# Mutating a minibinder against beta-lactamase

The target is bacterial beta-lactamase.

Target sequence: MPLTEEDGYRLYNERKFKEAFDILFDKAAYENNAEAQYYIGKMYRDGDGVEQSEENAIKWWTKARRNGQRDAAFQMSELITSTKNMF

Starting binder sequence: MKIFKKGKKTVVADGDFLLIQLAGVREGQQEEALRDVLELVKPDIKMVDLVVRKKQRKFAERLQREVEGKGFSSEIVENKLNFPLSHKRQ

All structures and binding outcomes here come from computed models of the complex, not from measurements.

## Round 1: Lys5→Trp, Thr10→Phe, Val12→Asn, Asp49→Trp

These four mutations are predicted to be very damaging. In the starting binder, Thr10 and Val12 lie against target Ile80, Asp49 forms a salt bridge with target Arg65, and Lys5 has no lasting contact. The variant cannot be placed reliably on the target. Losing a charge pair and making a hydrophobic contact polar may both contribute. The starting sequence remains the working design.

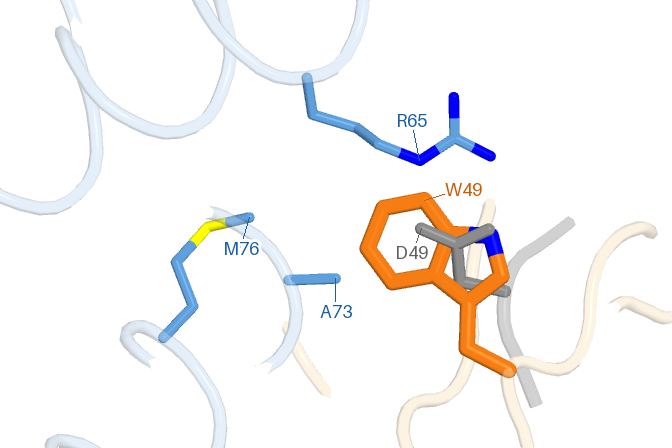
Asp49→Trp near target Arg65, Ala73 and Met76, with the old side chain gray, the new one orange and target residues blue. Throughout, dashed lines are the polar contacts of just the one model drawn; some don't hold up in repeat predictions, and the text doesn't count them.

## Round 2: Met1→Glu, Ile3→Thr, Asp14→Glu, Glu75→Trp

The predicted effect is negative, and the set is dropped. Binder Met1 and Ile3 cover target Ile58, Asp14 meets target Thr62 and Arg66, and Glu75 pairs with target Arg65 and Arg70. No dependable arrangement emerges for the variant, perhaps because it gives up both hydrophobic cover and charge pairing.

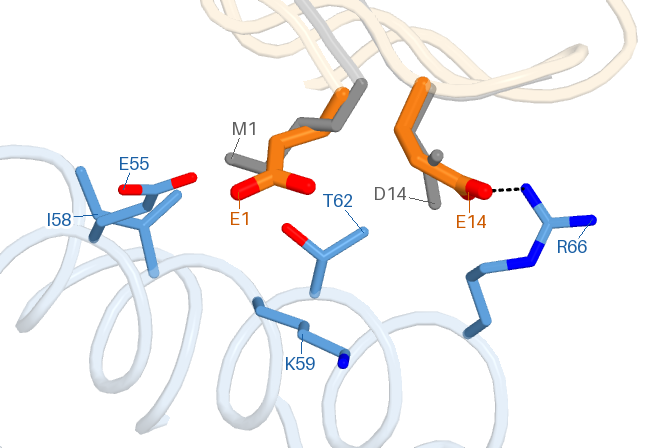
Met1→Glu and Asp14→Glu near target Glu55, Ile58, Lys59, Thr62 and Arg66.

## Round 3: Lys9→Gly

The calculation disfavors this mutation, so lysine stays. Binder Lys9 has no steady partner on the target, so contacts do not explain why the placement becomes uncertain. Glycine is a poor strand former and might loosen the second strand.

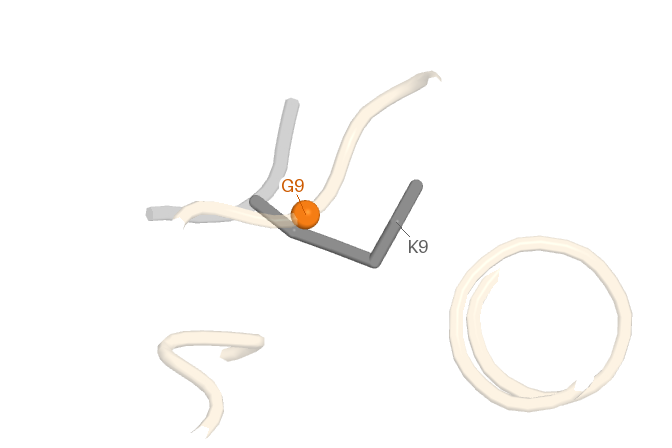
Lys9→Gly, with no target residue close enough to draw.

## Round 4: Lys5→Val, Leu19→Ile

A large predicted loss rules out this pair. Binder Leu19, on the third strand, rests against target Ala73 and Met76, while the variant finds no reliable fit. Isoleucine branches nearer the backbone and may fill this patch less well, though its effect cannot be separated from that of Lys5→Val.

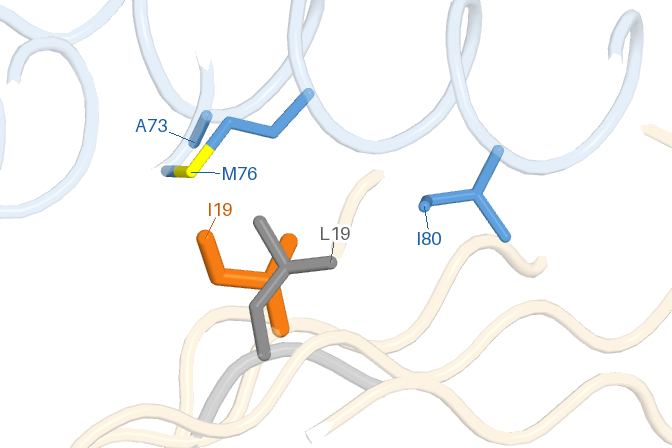
Leu19→Ile beside target Ala73, Met76 and Ile80.

## Round 5: Lys5→Tyr, Asn79→Arg

This pair is predicted to be very harmful and is discarded. Binder Asn79, on the fifth strand, only grazes target Phe74 and Glu78. An arginine could in principle pair with that glutamate, but the modelled complex is too uncertain to show it. The sparse original contacts leave the loss unexplained.

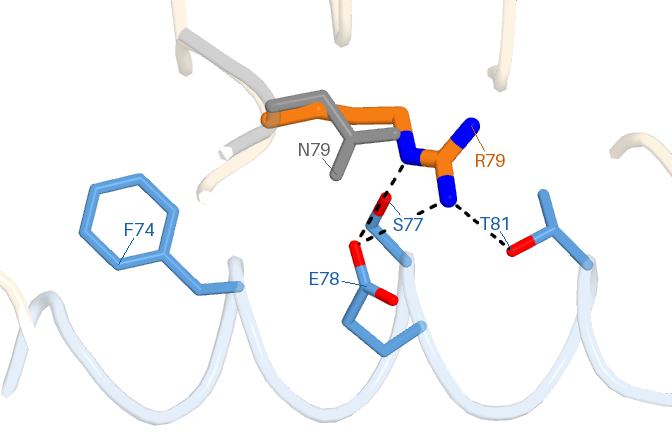
Asn79→Arg near target Phe74, Ser77, Glu78 and Thr81.

## Round 6: Asp16→Lys

The predicted effect is strongly negative. Binder Asp16 reaches from a loop to form a salt bridge with target Arg66, and the lysine variant has no well-defined binding mode. Reversing the charge probably turns attraction into repulsion. The aspartate is retained.

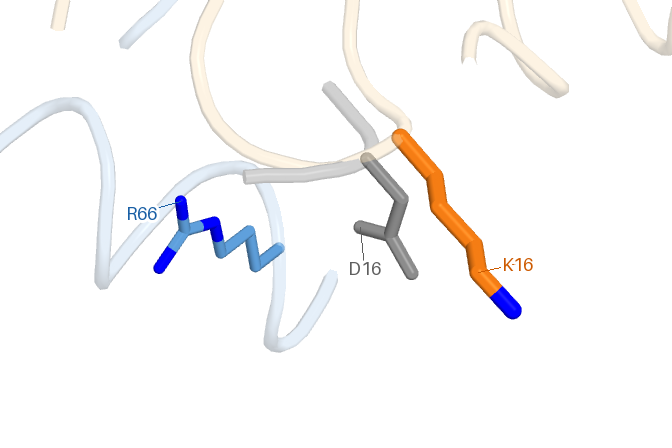
Asp16→Lys beside target Arg66.

## Round 7: Lys5→Leu, Glu75→Ala

The calculation heavily disfavors the pair, leaving the working design unchanged. Alanine cannot reproduce the salt bridges from binder Glu75 to target Arg65 and Arg70, and the docking becomes unreliable. The lost charge pairs are a plausible cause. However, every variant replacing binder Lys5 fares badly, and none changes it alone.

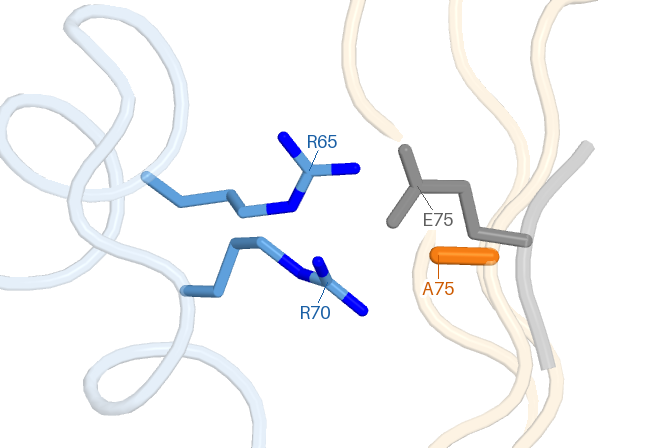
Glu75→Ala near target Arg65 and Arg70.

## Round 8: Leu19→Phe

This mutation is predicted to be helpful and enters the working design. Phenylalanine keeps leucine's contacts with target Ala73 and Met76 and extends to target Ser77 and Ile80. Its broad ring probably covers this helical face more fully. Nearby, binder Val12 trades target Ile80 for Ile58, binder Val77 gains target Phe74, and binder Val51 loses target Ser77.

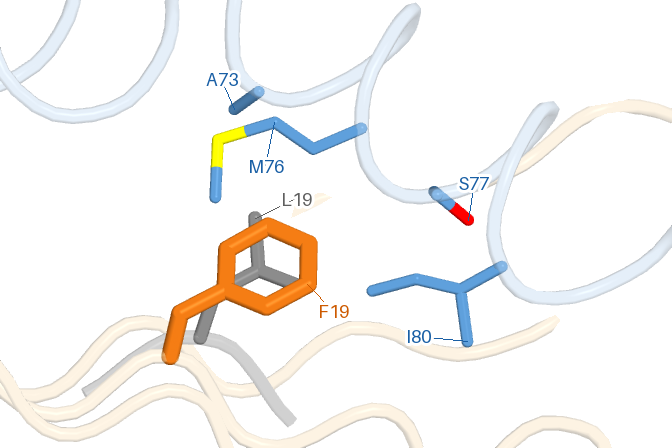
Leu19→Phe beside target Ala73, Met76, Ser77 and Ile80.

## Round 9: Asn79→His

The swap is predicted to be tolerated, with essentially no change. Binder Asn79 now hydrogen-bonds to target Ser77. Histidine preserves that bond and leans against target Ser77 and Thr81. The added contact brings no clear computed benefit, so asparagine stays.

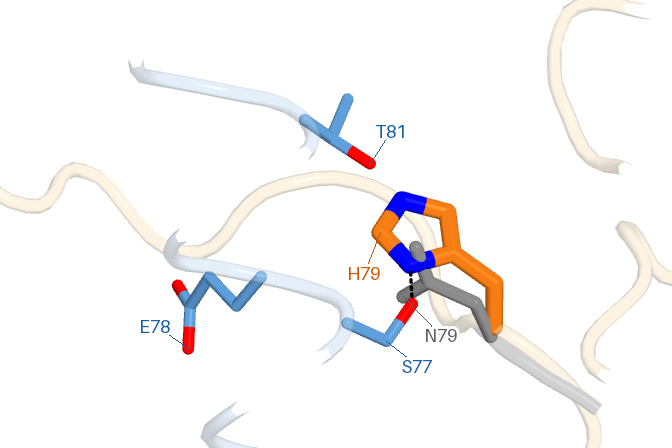
Asn79→His near target Ser77, Glu78 and Thr81.

## Round 10: Ile3→Lys, Gly15→Asp, Asp16→Asn, Gln21→Met

Together these give a predicted loss and are not kept. Binder Lys3 loses isoleucine's contacts with target Ile58 and Phe87. The loop's salt bridge to target Arg66 passes to binder Asp15, while Asn16 hydrogen-bonds to the same arginine. Binder Met21 touches target Ser77 and Ile80 but lacks glutamine's hydrogen bonds to target Ser77 and Thr81.

Binder Thr10 also leaves target Ile80, and binder Asp14 loses its backbone hydrogen bond to target Arg66. The relocated salt bridge apparently cannot make up for all this.

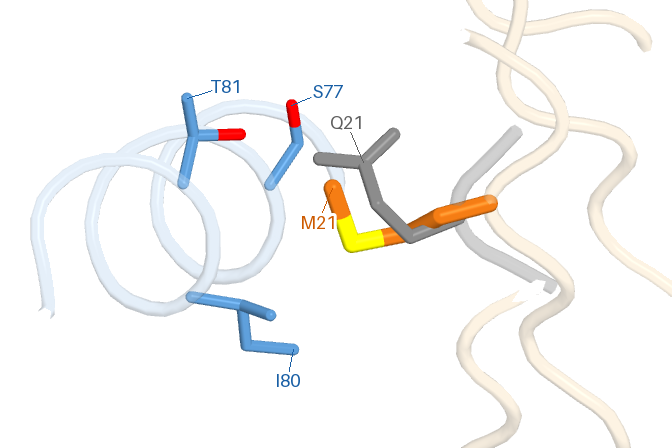
Gln21→Met beside target Ser77, Ile80 and Thr81.

## Round 11: Met1→Trp, Phe17→Trp, Glu75→Gln, Asn79→Ser

This set is predicted to be highly damaging and is rejected. Binder Trp1 retains contact with target Ile58 and Lys59, while Trp17 keeps target Thr62 and Arg65 but exchanges Arg66 for Met76. Binder Gln75 offers a hydrogen bond to target Arg70 in place of salt bridges, and Ser79 merely brushes target Ser77.

Binder Ile3 and Val12 come off target Ile58, and binder Gln21 loses its bond to the backbone of target Ser77. The bulky rings may displace their neighbours just as the polar contacts weaken.

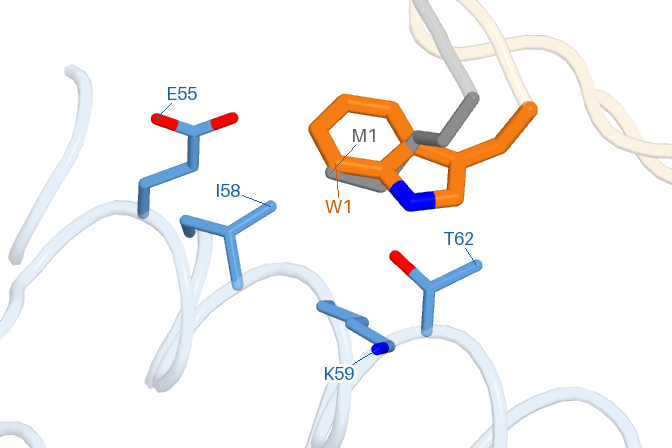
Met1→Trp near target Glu55, Ile58, Lys59 and Thr62.

## Round 12: Lys2→Glu, Gln21→Asn, Asn79→His, Pro84→Phe

The predicted effect is sharply negative, so the working design stands. Binder Lys2 and Pro84 have no persistent target contacts, and the variant's own contacts cannot be trusted. Since Asn79→His is harmless alone in the calculation, one suspect is binder Asn21, which may be too short to make glutamine's hydrogen bonds to target Ser77 and Thr81.

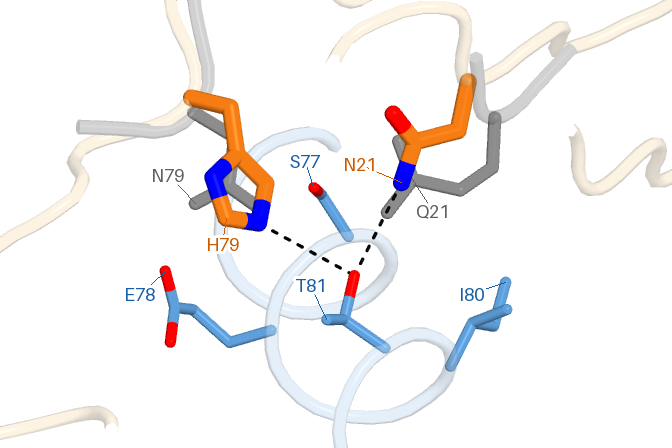
Asn79→His and Gln21→Asn near target Ser77, Glu78, Ile80 and Thr81.

## Round 13: Asp14→Ser, Phe19→Arg, Asp49→Ala, Asn79→Leu

A steep predicted loss follows, and none is adopted. The mutations remove the acids that pair with target Arg66 and Arg65, along with the amide that bonds to target Ser77. They also put a charge where binder Phe19 covers target Ala73, Met76 and Ile80. Any of these could explain why no convincing complex emerges.

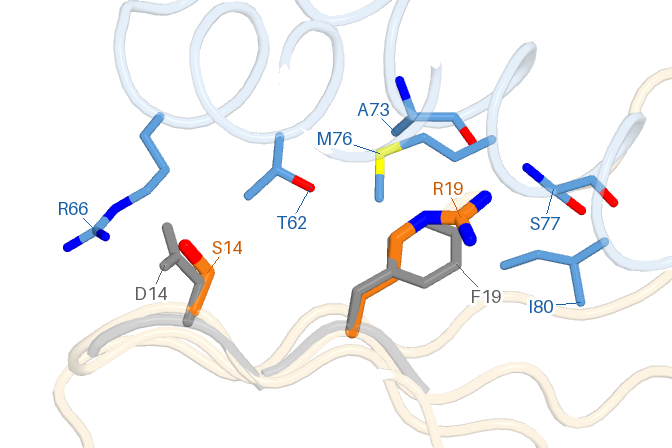
Phe19→Arg and Asp14→Ser, laid onto the earlier design's pose, near target Thr62, Arg66, Ala73, Met76, Ser77 and Ile80.

## Round 14: Gln21→His, Ala23→Val, Asn79→His, Ser86→Phe

The calculation favors this set, and all four join the working design. Binder His21 preserves glutamine's hydrogen bonds to target Ser77 and Thr81 and its contact with Ile80, while also packing against the serine and threonine. Binder His79 keeps the bond to target Ser77 and nestles against target Ser77, Glu78 and Thr81.

At previously unengaged positions, binder Val23 skims target Ser77 and Thr81, and binder Phe86 meets target Ser82. Histidine may suit this surface by combining polar atoms with a flat ring, but no single mutation can take the credit.

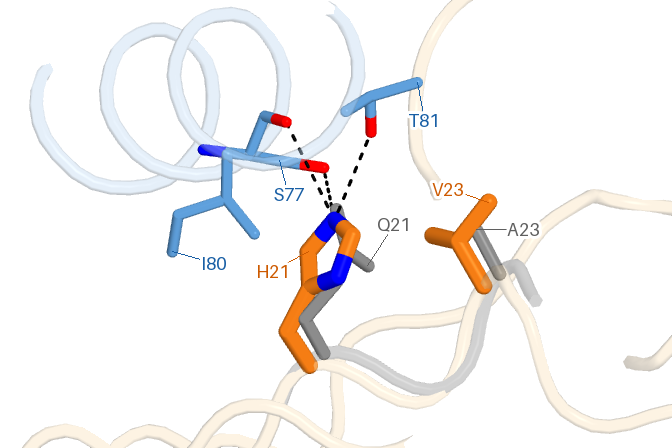
Gln21→His and Ala23→Val beside target Ser77, Ile80 and Thr81.

## Round 15: Asp14→Trp, Val77→Tyr

These mutations are predicted to be severely harmful and are set aside. Binder Trp14 lies against target Thr62, Lys63 and Arg66, but loses aspartate's salt bridge and backbone hydrogen bond to that arginine. Binder Tyr77 contacts target Arg70 instead of Ala73 and Phe74.

The binder shifts: its Met1 leaves target Ile58 for Thr62, its Leu85 reaches target Arg70, and its Glu75 loses the salt bridges to target Arg65 and Arg70. New packing seems a poor substitute for charge pairing here.

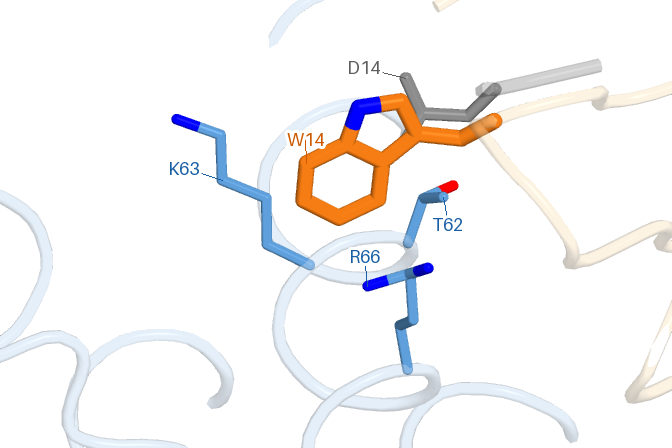
Asp14→Trp near target Thr62, Lys63 and Arg66.

## Round 16: Lys2→Glu, Pro84→Phe

The result is a predicted gain, and both are carried forward. Binder position 2 still has no steady contact, whereas Phe84 covers target Ala73, Phe74 and Ser77, which proline does not. The binder resettles, adding packing from its Asp49, Val51 and His79 to target Arg65, Ser77 and Phe74, respectively. Meanwhile, its Val12 loses target Met76, its Val77 loses target Ala73, and its Glu75 no longer pairs with target Arg65.

The new ring is the likelier contributor, though it is never tested alone. Both mutations also appear in round 12, which adds to the suspicion of Gln21→Asn, although the backgrounds differ.

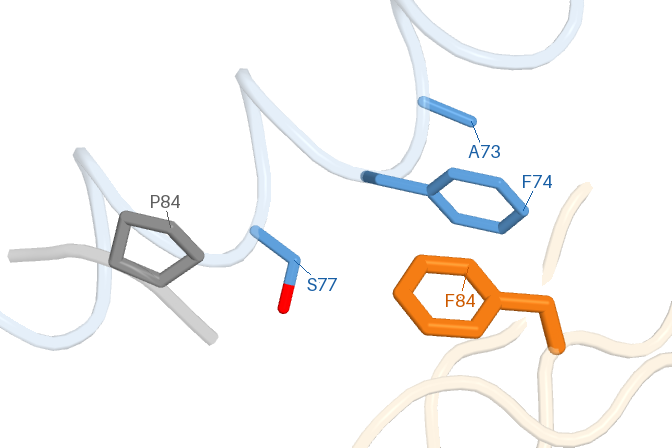
Pro84→Phe near target Ala73, Phe74 and Ser77, with the old binder laid onto the new pose.

## Round 17: Gly15→Trp, Glu75→Tyr

The pair is strongly disfavored by the calculation and is not kept. Binder Gly15 only brushes target Arg66, and binder Glu75 pairs with target Arg70. The variant has no trustworthy placement. Tryptophan may strain a loop that relies on glycine's flexibility, while tyrosine removes a complementary charge.

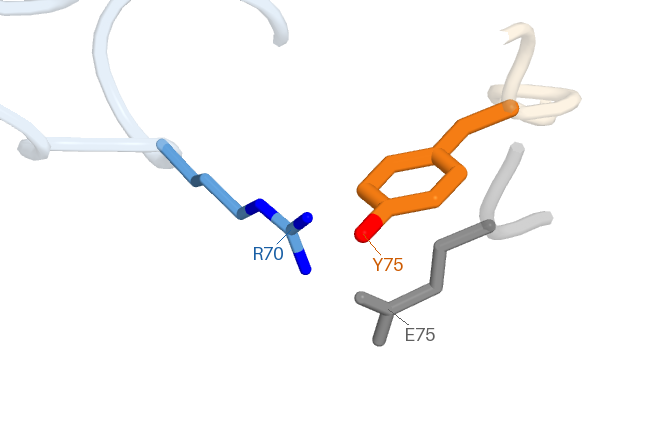
Glu75→Tyr near target Arg70, with the variant laid onto the earlier design's pose.

## The final design

The best design comes from round 16 and represents a large predicted gain over the start, with a confidently modelled interface. It carries Lys2→Glu, Leu19→Phe, Gln21→His, Ala23→Val, Asn79→His, Pro84→Phe and Ser86→Phe.

Final sequence: MEIFKKGKKTVVADGDFLFIHLVGVREGQQEEALRDVLELVKPDIKMVDLVVRKKQRKFAERLQREVEGKGFSSEIVEHKLNFFLFHKRQ

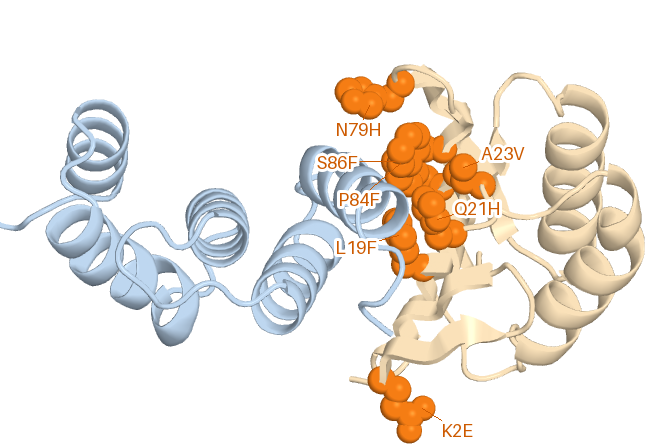
The whole final complex, with the target pale blue, the binder pale orange and side chains that differ from the start as orange spheres.

## What this target wants from a binder

The predictions favor aromatic cover along the target helix from Ala73 to Ile80. Binder Phe19 is the clearest case, joined by Phe84. In the final model, binder Val77 and His79 rest on target Phe74, and binder Phe86 lies against target Arg65, Arg70 and Ala73. At binder position 21, the models prefer a side chain able to hydrogen-bond to target Ser77 and Thr81, as histidine and glutamine do.

They also favor acids opposite the target's arginines: binder Asp14 and Asp16 for Arg66, Asp49 for Arg65, and Glu75 for Arg70, with binder Phe17 packed alongside. Hydrophobic binder residues Met1, Ile3 and Val12 cover target Ile58.

The calculations argue directly against lysine at binder position 16 and glycine at position 9. Less directly, through combined mutations, they discourage removing the interface acids, putting charges on the hydrophobic patches, and giving up the hydrogen bonds at position 21.